# Side-chain replacements in a nanobody directed at an HK97 gp10 family phage protein

The target is a phage protein of the HK97 gp10 family, and the chain shown may be a single domain of it.

Target sequence: MIKVEKTADTLFRGIDNMMAGAKEDYIKMSTVGGKELSGYSKEQVDGWDDKIKVKAGQKYIKIVHDTGVFAFVNIHDNAKFKKGDIFKAAGYNKPALNSARGNVLEGNYYIQWQGPLYMDSQRRLRG

The binder is a nanobody (VHH) of 123 residues.

Starting sequence: EVQLVESGGGLVQPGGSLTLSCAASGFRISYNSMAWYRQAPGKKRELVAGIGSDGSTKYMDSVKGRFTISRDNAKNSVYLQMNSLRAEDTAVYYCATSWNSDVPLSPSDFQLWGQGTLVTVSS

This is the structural model for those sequences.
């Protein structure tokens, strides 16, 4: 996993920071033990951005990587959540609204190449 | 800061060519759709050309075959090659980007706009 420390002043930059963190995590996983990035893992890294698809709805921005939902991002503040809050998927078109897994504007959250961490994992790692 | 900056506008004779450039800063455009819009005096802003994150393109009918949109993600830039220019192509040209990877149908679905570059086609 990678800690995304950078803050952002817009959702454009915040989402870019999150997705860069996910790619970095994939590289870190693929190079464990000092191994060079080669073959399949090099191909995945070289094509990483090409697999990202973003779809904005009225409330959430859905981010798909390859064939699976990577995350949802909250567009506007509401009573429970803030603009930039990160959610896991509860379904292809449905965010898991039990808790935010970080905030792309605030930074200081952990991300994996498959998506945001579960709430308990994020809380443990933040301290 | 996050911004789009257009360049390449100017005065050109009918039948001439121009290349417009749009440089994005503060974010990578690699998974965003990008578009060129134009607005002539007294007219509504209209989509000229769009390009999705996968390189798929769309064009308004009146520019099809004359204009080519392209993107260079390594340079974080989008281009509009305009050939066979006509007087009716005179307008301010705007670069825009959307959170969506596919080119949306409405200008309201583009969240970031450049300041524009003037293209004047006149003899």
């Amino acid at each position: 996993m990678i800690k995304v420390e950078k803050t952002a002043d817009t959702l454009f930059r915040g989402i870019d920071n999150m997705m860069a963190g996910a790619k970095e995590d994939y590289i870190k996983m693929s190079t464990v033990g000092g191994k060079e990035l080669s073959g399949y893992s090099k191909e995945q890294v070289d094509g990483w951005d090409d697999k990202i698809k973003v779809k904005a709805g009225q409330k959430y921005i859905k981010i798909v990587h390859d064939t699976g939902v990577f995350a949802f991002v909250n567009i506007h503040d509401n009573a429970k959540f803030k603009k930039g809050d990160i959610f896991k998927a509860a379904g292809y078109n449905k965010p898991a609204l039990n808790s935010a897994r970080g905030n792309v504007l605030e930074g200081n959250y952990y991300i994996q190449w498959q998506g945001p961490l579960y709430m308990d994992s994020q809380r443990r790692l933040r301290g | 800061e996050v911004q789009l900056v257009e360049s390449g506008g100017g005065l050109v004779q009918p039948g001439g060519s121009l290349t417009l450039s749009c440089a994005a800063s503060g974010f990578r455009i690699s998974y965003n759709s990008m578009a060129w819009y134009r607005q002539a005096p007294g007219k509504k802003r209209e989509l000229v050309a769009g390009i999705g994150s996968d390189g798929s393109t769309k064009y308004m009918d009146s520019v099809k075959g004359r204009f080519t949109i392209s993107r260079d993600n390594a340079k974080n830039s989008v281009y509009l090659q305009m050939n066979s220019l006509r007087a009716e192509d005179t307008a301010v040209y705007y670069c825009a980007t959307s959170w969506n990877s596919d080119v949306p149908l409405s200008p309201s679905d583009f969240q970031l706009w450049g300041q524009g570059t003037l293209v004047t086609v006149s003899s």

The target's site combines helices, which carry L11, F12, R13, D16, M19, K23 and D49, with strands that contribute I52 through A56 and I61. The starting nanobody meets this mixed hydrophobic and charged surface mainly through its CDR1 and CDR3 loops. Numbering runs sequentially along each chain and follows no antibody scheme.

All structures and binding changes described here are computed, not measured. Each mutant is built from and compared with the current lead, the best design up to that point, beginning with the starting sequence.

1. S30→P, in CDR1, is predicted to impair binding severely. In the current lead, the serine rests against target D49 and forms a hydrogen bond with it. The mutant cannot be placed on the target with confidence, so its contacts are unknown. Proline removes both the hydroxyl and the backbone NH while restricting the chain's geometry, and it may disturb the shape of the loop.

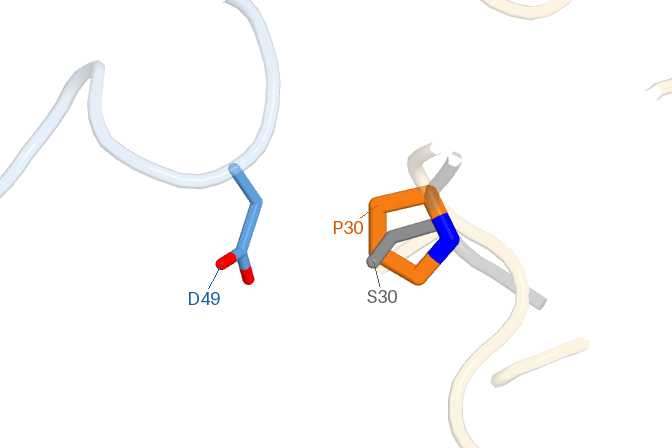
S30→P beside target D49, with the old side chain in gray, the new one in orange and the target in blue. Only one of the repeated predictions is pictured each time, with dashes for its possible hydrogen bonds; the text follows the consensus of the predictions, so the two can differ.

2. The paired CDR1 replacements R28→K and Y31→K come out far behind in the prediction. Binder R28 lies against target D16, while binder Y31 hydrogen-bonds to that aspartate and touches target I52 and V54. No reliable complex emerges for the mutant. Lysine keeps the charge at position 28 but loses the guanidinium group, and at 31 it brings a charge to a hydrophobic patch. Either change could be responsible.

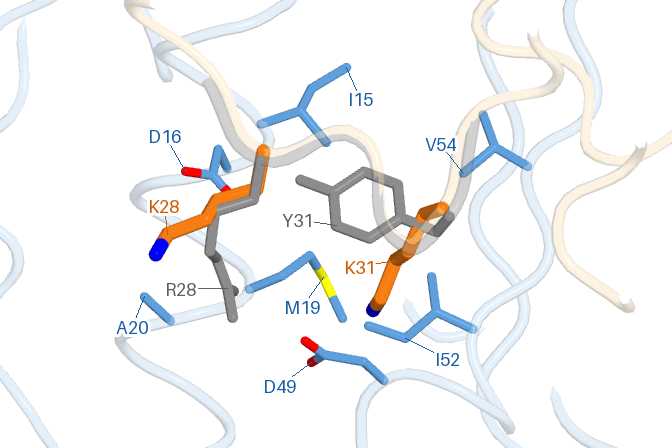
R28→K and Y31→K overlaid on the lead's pose, near target residues including D16, I52 and V54.

3. W99→Y, in CDR3, is expected to enhance affinity greatly. The tryptophan sits among target L11, F12, A56, I61 and I75, a hydrophobic cluster where helix meets strands. Tyrosine retains all of these partners except I75. The contacts alone do not explain the gain, although the smaller ring may settle more comfortably into the space. This mutant becomes the current lead, and Y99 is carried forward.

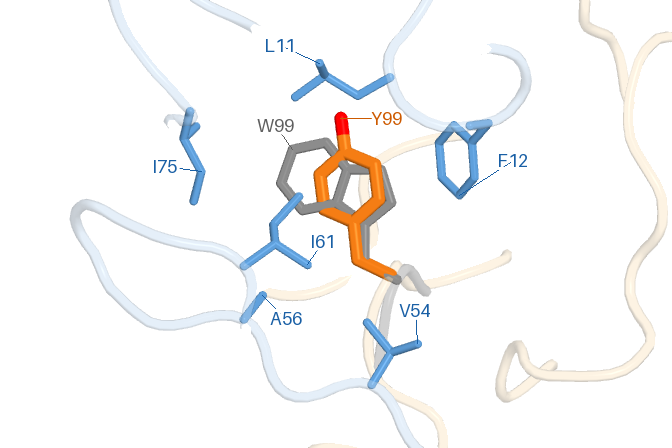
W99→Y among target L11, F12, V54, A56, I61 and I75.

4. N32→A, in CDR1, brings a large predicted loss. The asparagine only grazes target F12, yet the alanine mutant has no dependable binding geometry. So slight a contact hardly accounts for the result. One possibility is that the amide helps organize the nanobody's own loops, a role that a methyl group could not fill.

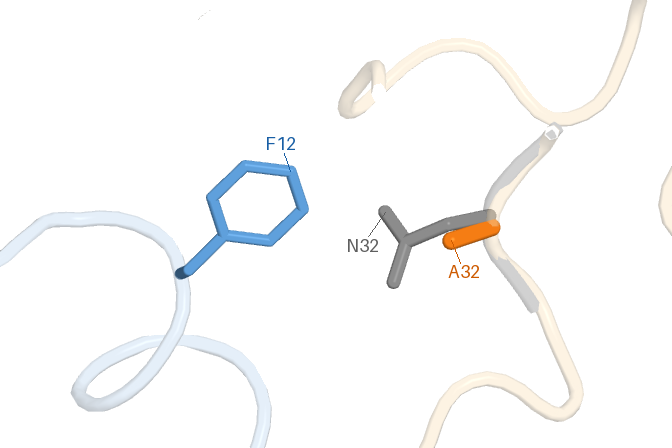
N32→A next to target F12.

5. Y31→F leaves predicted binding essentially unchanged. Without the hydroxyl, this CDR1 residue gives up its hydrogen bonds to target D16, but the ring stays against I52 and V54 and adds contacts with target I15 and M19. Elsewhere, binder N100 loses its packing against target A56. The added hydrophobic contact may offset these losses, and the hydroxyl appears dispensable. The lead retains tyrosine.

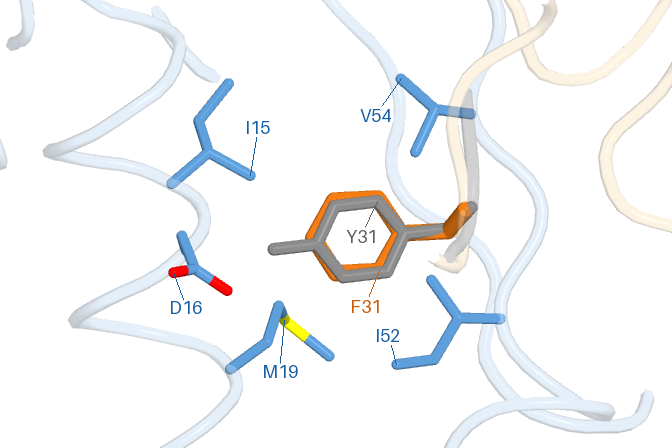
Y31→F with target I15, D16, M19, I52 and V54.

6. G26→D, in CDR1, comes out about level in the prediction. The glycine backbone hydrogen-bonds to target R13, whereas the aspartate merely brushes that arginine and forms no salt bridge. Binder Y31 gains contact with target I15, and binder N100 loses its packing against target A56. Placing opposite charges near each other does not ensure that they pair, and the replacement is not kept.

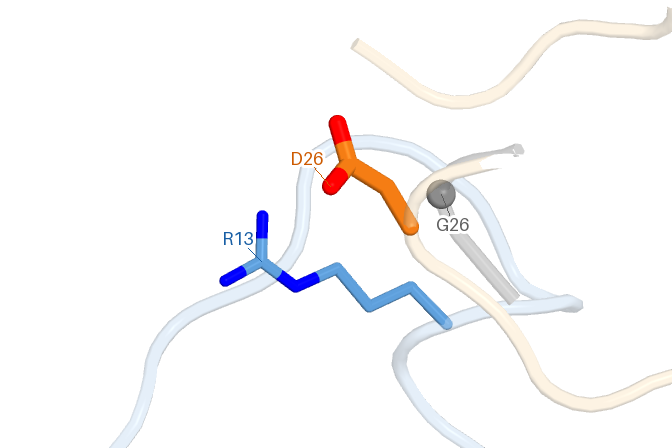
G26→D beside target R13.

7. With Y31→H, predicted binding is much weaker. Tyrosine links target D16 on the helix with I52 and V54 on the strand, while the histidine mutant yields no trustworthy arrangement. Because phenylalanine is tolerated, loss of the hydroxyl is an unlikely cause. More probably, the smaller and more polar imidazole is a poor substitute for a benzene ring on this patch.

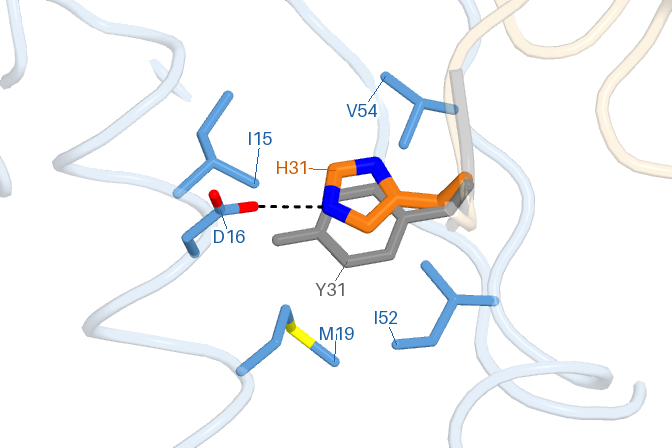
Y31→H with target I15, D16, M19, I52 and V54.

8. Together, R28→I in CDR1 and S98→Y in CDR3 are expected to reduce affinity sharply. In the lead, the arginine contacts target D16 and the serine lies just within reach of target F12. The mutant's position on the target is unresolved. Isoleucine removes a positive charge beside an acid, and tyrosine may crowd the surroundings of F12, but the two effects cannot be separated.

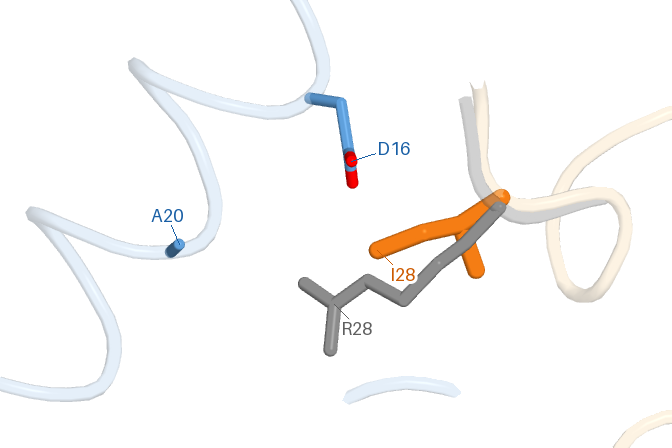
R28→I overlaid on the lead's pose, with target D16 and A20.

9. R28→T alone produces a large predicted loss. No convincing complex shows what succeeds the arginine's contact with target D16, but this mutant does isolate position 28 as sensitive. A short, neutral, branched side chain probably lacks the reach and charge that suit arginine to an exposed aspartate.

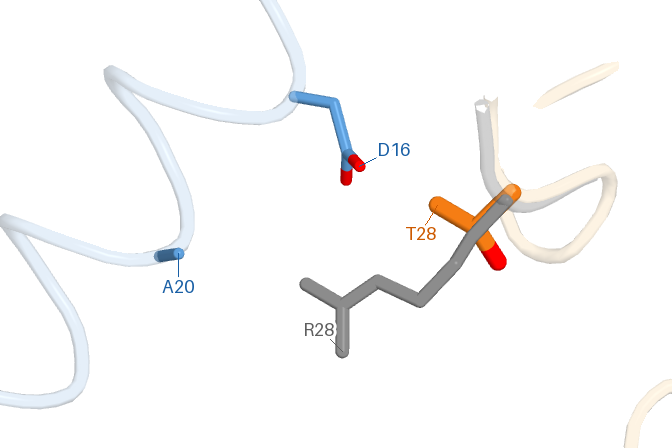
R28→T overlaid on the lead's pose, with target D16 and A20.

10. The mutant combining R28→S in CDR1 with D54→G in CDR2 falls far behind in the prediction. It removes both the arginine beside target D16 and the aspartate that forms a salt bridge with target K53, and its own contacts cannot be assigned. The threonine result suggests that losing R28 could be enough, though the glycine may also contribute.

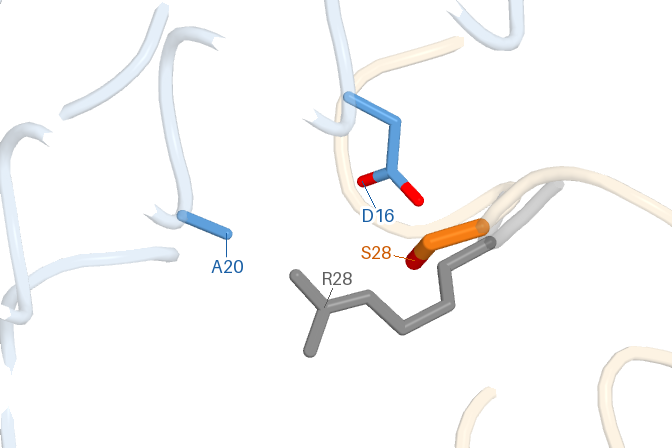
R28→S near target D16 and A20.

11. F27→W, in CDR1, is predicted to improve binding. Phenylalanine leans on target F12, and tryptophan preserves that contact while extending to D16, about one helical turn away. The broader indole plausibly helps by covering more of the helix face. Tryptophan is thus favored here although tyrosine is preferred to it at position 99, which suggests that ring size must match the local space. W27 joins Y99 in the current lead.

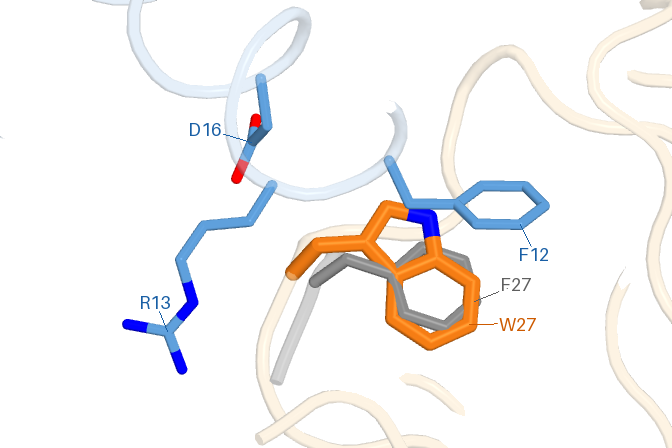
F27→W alongside target F12, R13 and D16.

12. Predicted binding is far weaker after the CDR3 replacements T97→F and L112→F. Both original residues touch target F12, which is also surrounded by binder W27, Y99 and Q111. The mutant finds no well-defined placement. Two additional rings may overfill this region or distort the base of the loop, and neither can be blamed individually.

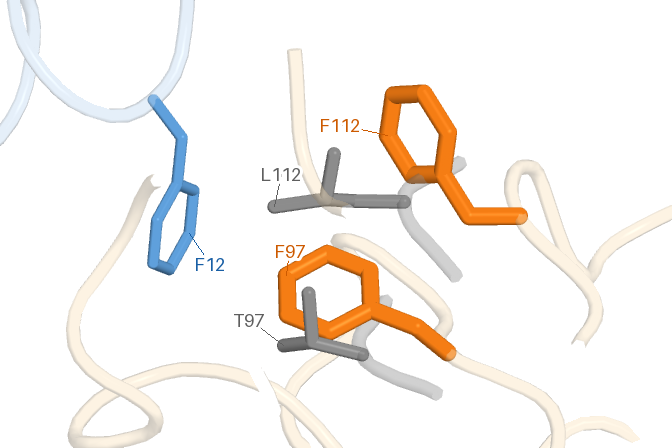
T97→F and L112→F around target F12.

13. D54→Q, in CDR2, makes no appreciable difference to predicted affinity. The salt bridge with target K53 gives way to a hydrogen bond with the backbone of target D50. The new bond may compensate, or the bridge may matter little because binder D102 also pairs with K53. The lead keeps its aspartate.

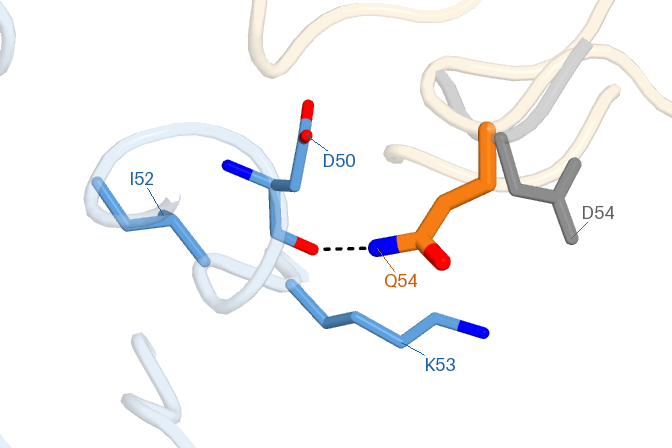
D54→Q with target D50, I52 and K53.

14. W27→M with R28→M, both in CDR1, is predicted to impair binding markedly. In the current lead, the tryptophan covers target F12 and D16, and the arginine engages D16 through packing, a salt bridge and a backbone hydrogen bond. The mutant's binding mode is uncertain. Methionine is long and flexible but offers neither an aromatic face nor a charge, so both replacements may be costly.

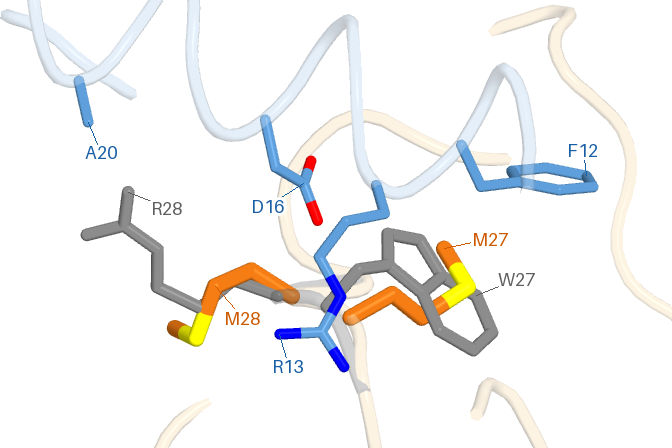
W27→M and R28→M with target F12, R13, D16 and A20.

15. S30→K in CDR1, combined with G55→R in CDR2, comes out ahead in the prediction. The serine makes only marginal contact with target D49 in the current lead, whereas lysine lies against it and forms a salt bridge, despite the like charge of nearby target K23. Position 55 has no persistent target contact as either glycine or arginine. The neighbors shift as well: binder W27 exchanges contact with target D16 for R13, and binder Y31 trades a hydrogen bond to D16 for one to D49 while gaining contact with target M19. The new salt bridge is a plausible contributor, but neither replacement is tested alone. Both are retained.

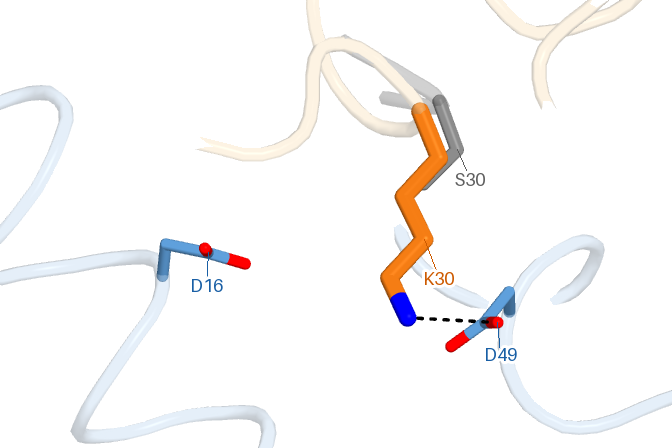
S30→K with target D16 and D49.

The best design of the series carries F27→W, S30→K, G55→R and W99→Y. Its predicted binding is far stronger than that of the starting nanobody, and its interface is modelled with confidence.

Final sequence: EVQLVESGGGLVQPGGSLTLSCAASGWRIKYNSMAWYRQAPGKKRELVAGIGSDRSTKYMDSVKGRFTISRDNAKNSVYLQMNSLRAEDTAVYYCATSYNSDVPLSPSDFQLWGQGTLVTVSS

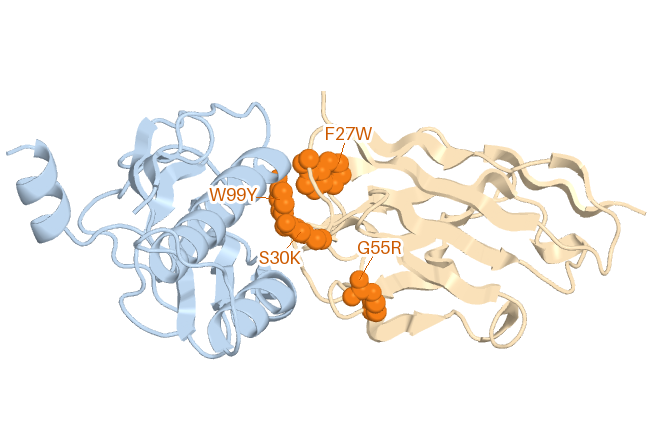
The whole final complex, with the target in pale blue, the binder in pale orange and the side chains that differ from the start as orange spheres.

The predictions favor a binder that encloses target F12 with well-fitted side chains. Binder W27, N32, T97, Y99, Q111 and L112 all meet this ring, and Y99 also reaches target L11, A56 and I61. Tryptophan is preferred to phenylalanine at position 27, and tyrosine is strongly preferred to tryptophan at 99. Position 31 appears to need a largely hydrophobic aromatic ring near target M19 and I52, with tyrosine and phenylalanine serving about equally.

Around this core, the favored design presents complementary charges: binder R28 beside target D16, K30 against target D49, and D54 and D102 against target K53. The evidence for K30 comes only in combination with R55, and position 54 also accepts glutamine. Binder N100 and S101 hydrogen-bond to the target's strand backbone at A56 and V54, although no mutant tests their importance.

The predictions argue against giving up R28 or introducing proline at 30, histidine at 31 or alanine at 32. Lysine at 31, methionine at 27 and added aromatic bulk at 97, 98 and 112 also warrant caution, though each appears only in a double mutant.